Substitutions in a minibinder against a DUF4433 domain-containing protein

The starting design is a 63-residue minibinder with two helices and two strands, modelled against a DUF4433 domain-containing protein from Bacteroidota. All structures and binding effects described here, however plausible, are computed rather than measured.

Starting design: MTEADKLFEAMDEALLNGEMEKAEELREKYLAEHPEYDVLITNGKIDKDGKPAFDHILMPREQ

Target: MIENLTNSFRLYHVSENPSIKRFEPRPSPSHYESITSEVVFAITDKLLHNYLVPRDCPRVTFYSKHDTSQHDKEVFLSKNSSSYVVAVENKWREVIQQTTLYCYEFPTDNFALLDKGAGYYISYKTVTPISIRPVYDILNELLKRGVELRFLPTLLPLAQEISKSTLQFSLIGCVMRHQQQTKVT

Backbone model:
């Protein structure tokens, strides 16, 4: 644990907004973790790819861990590819190609672990980023990170099957089904 | 116990029972009532009774 904090441990926040100067804590009524006040969320470098898609793009992400069964690795992961997958719906291809993201690096001071499997940390204090990096080409960024980007007609069948598996997974951004993105010309 | 707590417990039970369509309906209902959040659902948690559980993380949408 300490070794992860000293050399390779870095925290990030991804946004479509290039101009954020400070990240203020905001409410998060998560009742399964010790979120006791307003928080700023950050994600680890290892799982940054979970958020390297447009904000409103739903995704199912997963990876193998040391106790993932061989059967599940064979079912859900390609034999010759990364152990990290980001699955999105086909209709998002054009939006993904056209979106620029901004990756803000955070100082790690004042952050505590919220969820190890999803790579989430929280701060109860305002965070000033130490750097900002534009991601002009999401597809290339994911490929350079060795992440499999998988395009599917719909995510629901995968979500159902992955939820029964021994992989570490996240279901992220079902907001599109709730909020219906306006497809303005 | 809040309305959100009741929804999260129902979602957990549905997911653990393999009732994905029910879990998705509950998630959609929650997000319709709480459009200010993104929802992350992830595994790897153990509940108070020692059974597998999911974590429902509500992340504010705006910065």
């Amino acid at each position: 644990m300490i070794e992860n904090l000293t050399n390779s441990f870095r925290l990030y926040h991804v946004s479509e907004n290039p101009s954020i100067k400070r990240f203020e804590p905001r409410p998060s009524p998560s009742h399964y973790e010790s979120i006791t006040s307003e928080v700023v969320f950050a994600i680890t470098d290892k799982l940054l790819h979970n958020y390297l898609v447009p904000r409103d793009c739903p995704r199912v992400t997963f990876y193998s861990k040391h106790d993932t069964s061989q059967h599940d690795k064979e079912v859900f992961l390609s034999k010759n590819s990364s152990s990290y997958v980001v699955a999105v719906e086909n209709k998002w291809r054009e939006v993904i190609q056209q979106t620029t993201l901004y990756c803000y690096e955070f100082p790690t001071d004042n952050f505590a672990l919220l969820d190890k499997g999803a790579g989430y940390y929280i701060s109860y204090k305002t965070v000033t980023p130490i750097s900002i990096r534009p991601v002009y080409d999401i597809l290339n960024e994911l490929l350079k990170r060795g992440v499999e980007l998988r395009f599917l007609p719909t995510l629901l069948p995968l979500a159902q099957e992955i939820s029964k598996s021994t992989l570490q997974f996240s279901l992220i951004g079902c907001v599109m089904r709730h909020q219906q993105q306006t497809k303005v010309t | 116990m809040t309305e959100a707590d009741k929804l999260f417990e129902a979602m957990d039970e549905a997911l653990l029972n393999g009732e994905m369509e029910k879990a998705e309906e509950l998630r959609e209902k929650y997000l319709a009532e709480h459009p200010e959040y993104d929802v992350l659902i992830t595994n790897g948690k153990i509940d108070k009774d020692g059974k597998p559980a999911f974590d429902h993380i509500l992340m504010p949408r705006e910065q």

The binder's first strand runs along target Gln168 to Ile172, while its second lies against target Pro29, Phe41 and Tyr120. The first helix rests on target His31, and the second reaches target Leu156, Gln160 and Cys174. Binder Asp38 forms a salt bridge with target Arg55.

Design 1 is Ile41Val+Thr42Val+Gly44Tyr+Asp55Asn. In the first strand, Ile41 pairs its backbone with target Leu171, Thr42 hydrogen-bonds to target Gln168, Phe169 and Ser170, and Gly44 grazes target Gln168. Second-strand Asp55 sits near the like-charged target Asp115. The predicted binding call is a gain, and this design becomes the running best. The first strand appears to slip by one residue: Val42 now pairs with target Leu171, and Val41 replaces binder Leu40 against target Tyr120 and Ile172. Tyr44 packs against target Gln168 and Phe169, and Asn55 against target His31 and Tyr32. Better nonpolar packing and less repulsion may both help, but no single substitution can be credited.

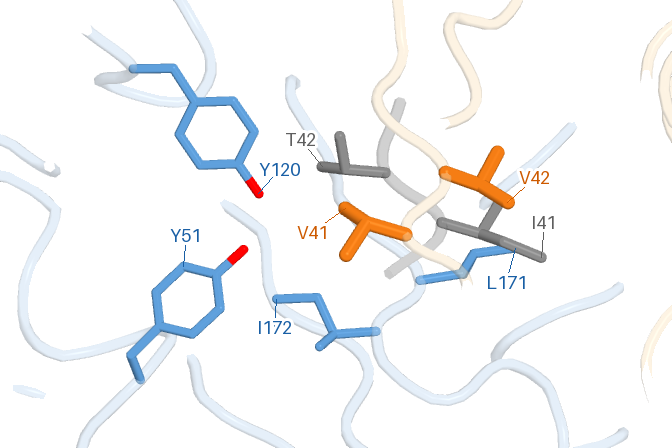
Thr42Val and Ile41Val near target Tyr51, Tyr120, Leu171 and Ile172, with the old binder laid onto the new pose, old side chains gray, new ones orange and target residues blue. The close-ups each come from a single predicted structure, whose polar contacts are dashed; only those that persist from model to model count as bonds in the text.

Design 2 is Asp38Glu, lengthening the first-strand acid that bridges to target Arg55. Bearing this substitution, the binder is predicted to bind far less strongly. Glu38 still touches the arginine and stays near target Asp56, but the salt bridge is gone. The extra methylene probably misplaces the carboxylate, so charge alone seems insufficient.

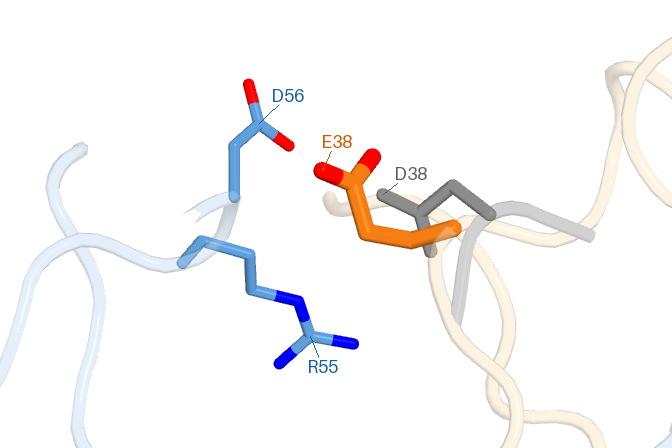
Asp38Glu beside target Arg55 and Asp56.

Design 3 is Leu58Gly, at a second-strand residue that covers target Pro29 and shares a backbone hydrogen bond with it. This is best read as a large downgrade to predicted binding. Gly58 keeps the bond but loses the packing, and binder Ile57 leaves target Ser30. Glycine removes nonpolar surface and probably loosens the strand as well.

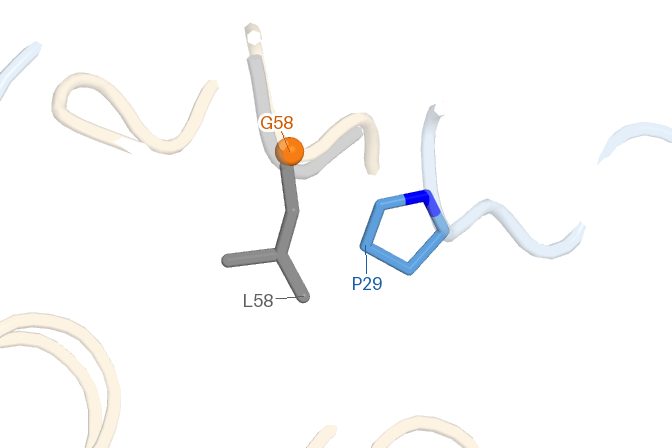
Leu58Gly beside target Pro29.

Design 4 is Phe8Asn, in the first helix, where the ring lies across target Pro29, Ser30 and His31. The computed call for binding is a loss. Asn8 reaches only the histidine, suggesting that a small polar side chain cannot cover this loop as the ring does.

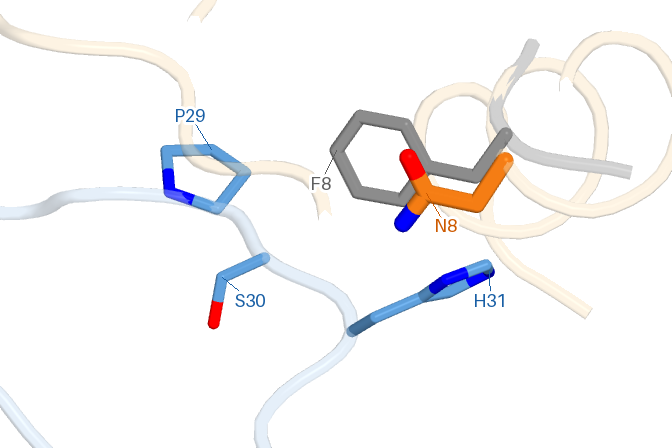
Phe8Asn with target Pro29, Ser30 and His31.

Design 5 is Leu40Asp, at a first-strand residue whose backbone pairs with target Gly173. With it, the binder is expected to bind about as strongly as before, and the substitution is not kept. Asp40 makes the same bond, which plausibly depends little on the side chain.

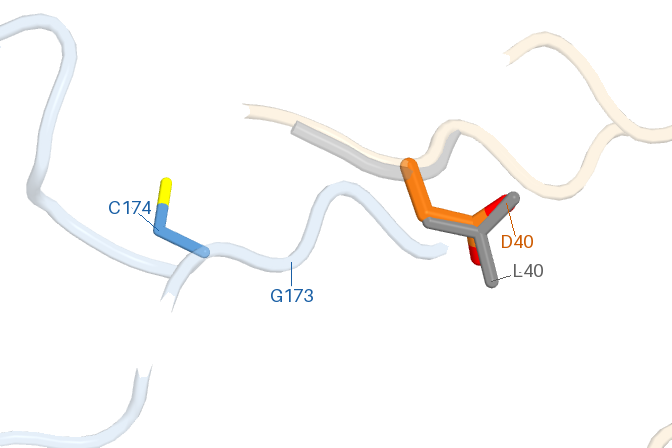
Leu40Asp near target Gly173 and Cys174.

Design 6 is Arg27Leu+Asn55Asp+Leu58Tyr+Arg61Lys. Second-helix Arg27 touches target Gly173 and Cys174, Asn55 and Leu58 lie along the target's Pro29 to Tyr32 loop, and loop residue Arg61 bonds through its backbone to target Arg26. The set amounts to a large downgrade in modelled binding. The binder cannot be placed reliably on the target, so there are no new contacts to interpret and no one substitution to blame.

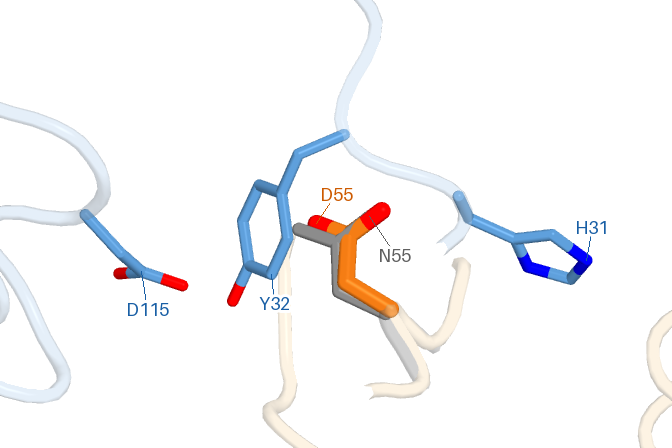
Asn55Asp with target His31, Tyr32 and Asp115.

Design 7 is Ala23Trp+Val39His+Asn43Ile+His56Leu. Second-helix Ala23 has no lasting target contact. In the strands, Val39 touches target Arg55, Asn43 hydrogen-bonds to target Tyr32 and Ser170, and His56 pairs with target His31. The predicted binding call is essentially no change, and the running best stands. Trp23 brushes target Leu171, His39 meets target Cys174, Ile43 gives up the hydrogen bonds and lies against target Ala118 and Tyr120, and Leu56 retains the backbone pairing. Gains and losses may cancel.

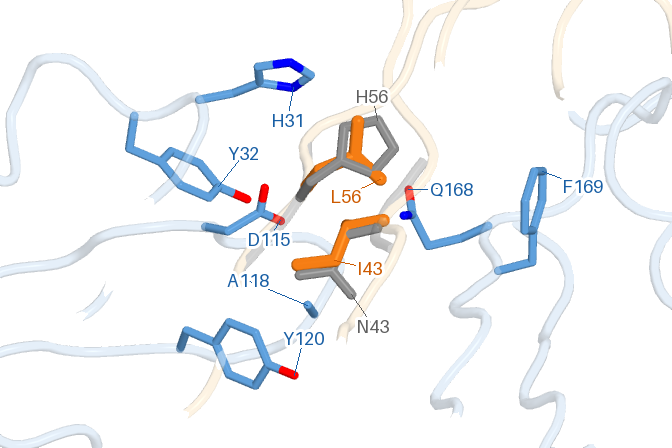
Asn43Ile and His56Leu among target His31, Tyr32, Ala118, Tyr120 and nearby residues.

Design 8 is Gln63Met, at the binder's C-terminus, which only skims target Asn17 and Arg26. Carrying it, the binder has about the same predicted affinity, and it is not retained. Met63 is equally peripheral, which probably explains the indifference.

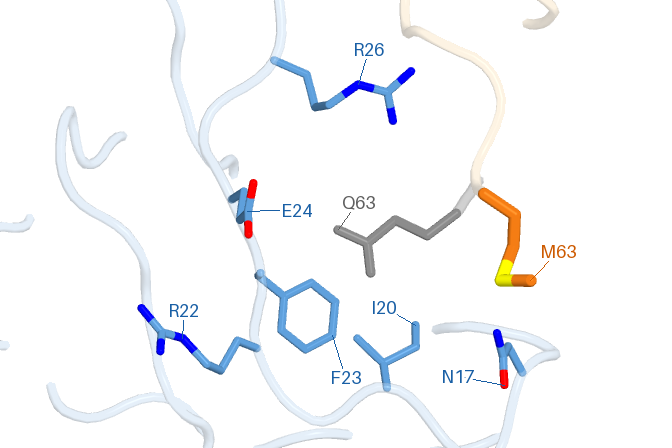
Gln63Met near target Asn17, Ile20, Arg22 and Arg26.

Design 9 is Phe8Gln, again replacing the ring over target Pro29, Ser30 and His31. It counts as a downgrade to computed binding. Gln8 touches the serine and hydrogen-bonds to the histidine, but both it and binder Ala4 lose the proline. Both amides tried here lack that proline contact, suggesting that it matters more than an added hydrogen bond.

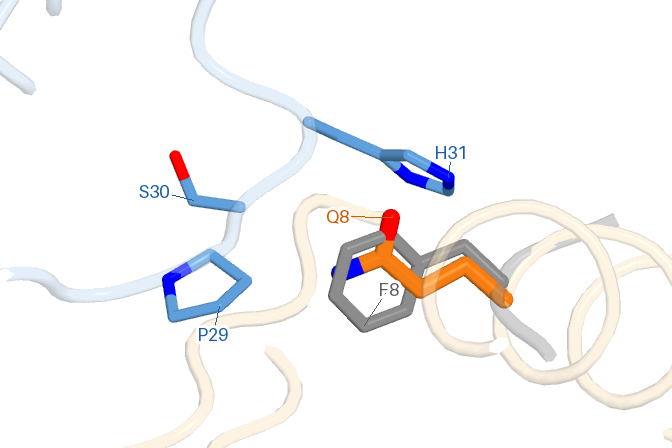
Phe8Gln with target Pro29, Ser30 and His31.

Design 10 is Val39Thr, at the first-strand valine resting against target Arg55. The modelled binding call is a gain, and the substitution joins the running best. Thr39 only lightly touches target Arg55, Ile172, Gly173 and Cys174. Binder Glu24 gains target Leu156, while binder Arg27 loses target Cys174. Threonine keeps the branched shape that suits a strand and may better fit polar surroundings, but the contacts do not clearly explain the result.

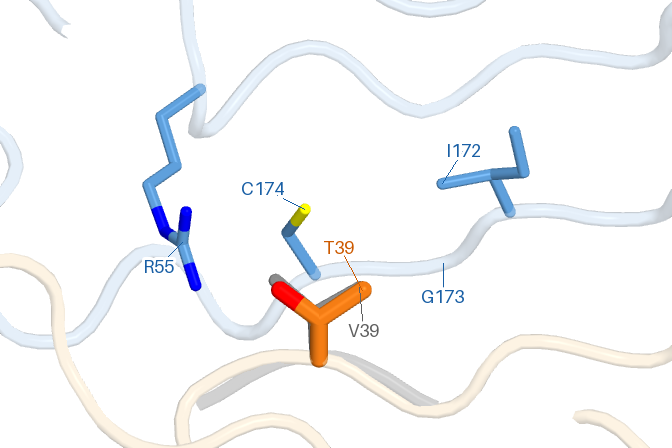
Val39Thr near target Arg55, Ile172, Gly173 and Cys174.

Design 11 is Pro52Leu, at a second-strand position with no consistent target contact. Bearing it, the binder is predicted to bind more strongly, and it is carried forward. Leu52 settles against target Lys164 and Phe169, and binder Glu24 and Arg27 gain hydrogen bonds to the backbone of target Met176 and Gly173, respectively. Added nonpolar contact is a likely cause, and removing proline may also relax the strand.

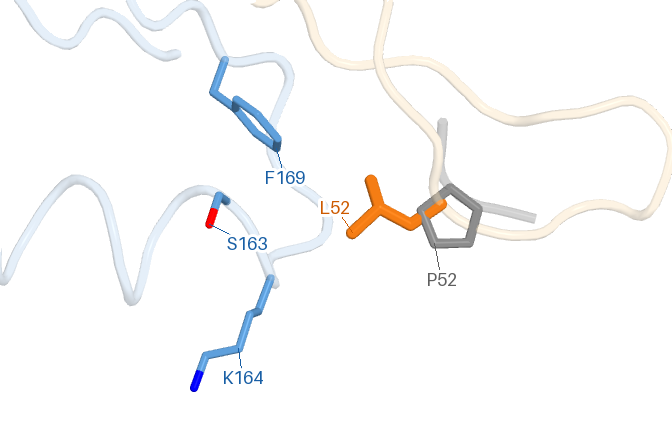
Pro52Leu with target Ser163, Lys164 and Phe169.

Design 12 is Glu62Gln, in the C-terminal loop, where the glutamate hydrogen-bonds to target His13 and Ser15 and forms a salt bridge with target Arg55. It is a large downgrade to predicted binding. Gln62 keeps only faint contact with the histidine and arginine. Since the two side chains are nearly the same size, the negative charge is probably what anchors this tail.

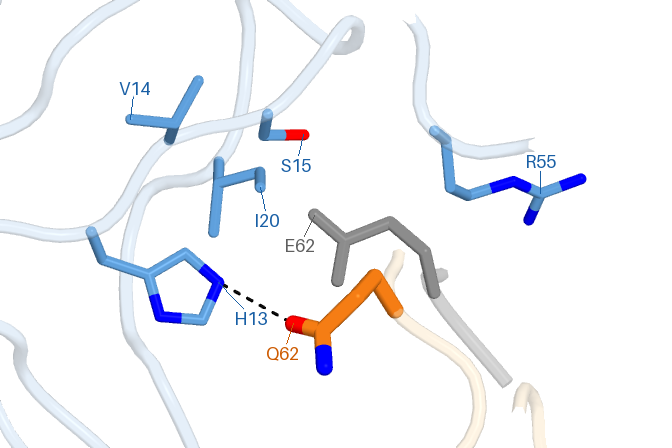
Glu62Gln among target His13, Val14, Ser15, Ile20 and Arg55.

Design 13 is Arg27Phe, at the second-helix arginine that bonds to the backbone of target Gly173 and touches target Cys174. The computed binding call is a loss. Phe27 lies against target Val175 instead, and binder Asp38 loses its packing against target Arg55. The ring cannot make the hydrogen bond, though the disturbance at Asp38 may matter more.

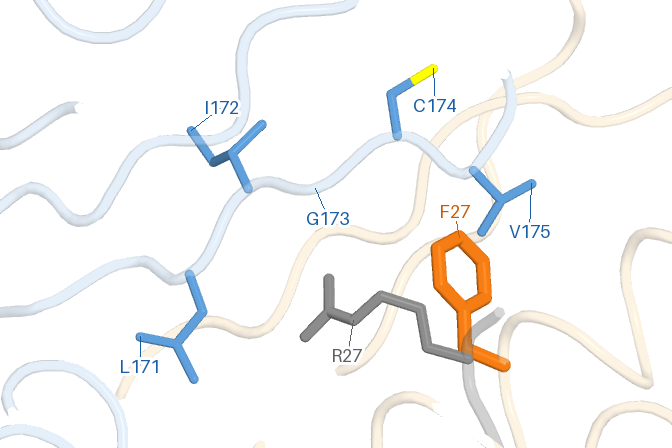
Arg27Phe beside target Leu171 to Val175.

Design 14 is Glu24Gln+Arg27His+Tyr44Val+Phe54Asn. In the second helix, Glu24 bonds to the backbone of target Val175 and Met176, and Arg27 to that of target Gly173. In the strands, Tyr44 and Phe54 both contact target Phe169, and Tyr44 also hydrogen-bonds to target Lys65. With these substitutions, the binder is expected to bind far less strongly. His27 takes over the bonds that Gln24 gives up. Val44 loses target Lys65 and Asn54 loses target Phe169, although both keep their backbone bonds. Removing two aromatic rings is a plausible cause, but their effect is not isolated.

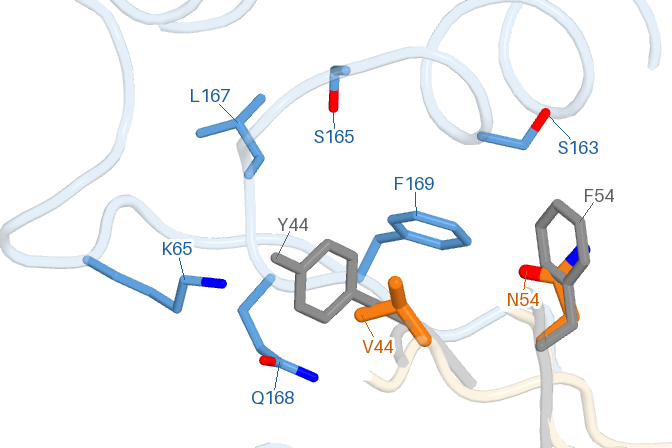
Tyr44Val and Phe54Asn near target Lys65, Ser163, Gln168 and Phe169.

Design 15 is Phe54Tyr, adding a hydroxyl to the ring beside target Phe169. It can be regarded as roughly neutral for predicted binding and is not kept. Tyr54 preserves that packing and adds a hydrogen bond to the backbone of target Ser163, while binder Glu24 loses its bond to target Met176. The shared ring seems to be the useful part.

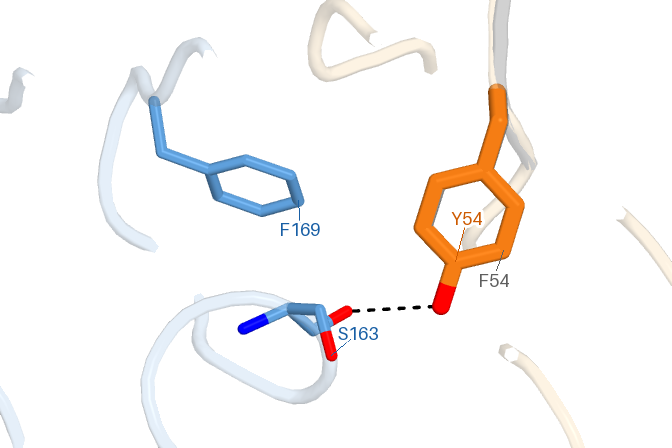
Phe54Tyr with target Ser163 and Phe169.

Design 16 is Glu24Gln alone, at the glutamate bonded to the backbone of target Val175 and Met176. The predicted binding call is essentially no change, and the running best stands. Gln24 moves to target Leu156, and binder Arg27 loses target Gly173 and Cys174. These helix hydrogen bonds therefore appear dispensable or replaceable, and Glu24Gln by itself is unlikely to explain design 14.

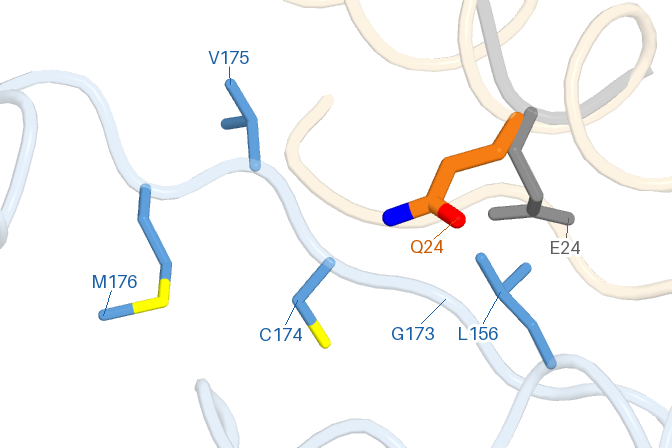
Glu24Gln near target Leu156 and Gly173 to Met176.

The overall best is design 11, which carries Val39Thr+Ile41Val+Thr42Val+Gly44Tyr+Pro52Leu+Asp55Asn. It is predicted to bind far better than the starting design, and its interface is modelled with confidence.

Final design: MTEADKLFEAMDEALLNGEMEKAEELREKYLAEHPEYDTLVVNYKIDKDGKLAFNHILMPREQ

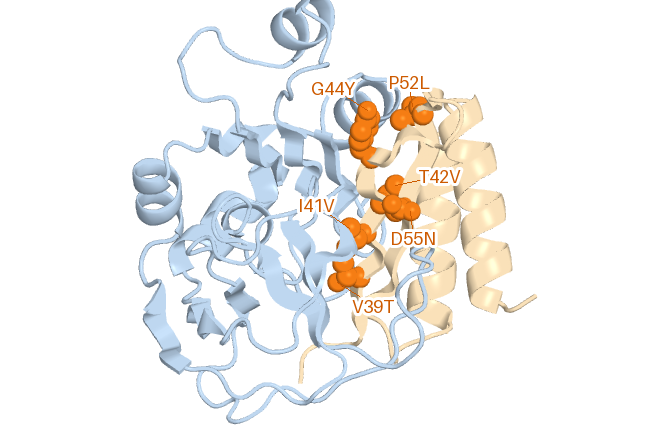
The whole final complex, with the target pale blue, the binder pale orange and side chains that differ from the start as orange spheres.

The predictions favor a binder whose first strand pairs with target Phe169, Leu171 and Gly173, and whose second follows the target's Ser28 to His31 loop. On the binder, Val41, Val42, Tyr44 and Asn55 are favored as a group, along with threonine at 39. Nonpolar cover is preferred at two places: binder Phe8 and Leu58 over target Pro29, and binder Leu52, probably with an aromatic ring at 54, against target Phe169. Target Arg55 calls for well-placed acids, a short aspartate at binder position 38 and a glutamate at 62. Binder positions 24, 40 and 63 tolerate the single substitutions tried. The changes to avoid, by these predictions, are lengthening Asp38, neutralizing Glu62, putting glycine at 58 or phenylalanine at 27, and exchanging the ring at 8 for a polar amide.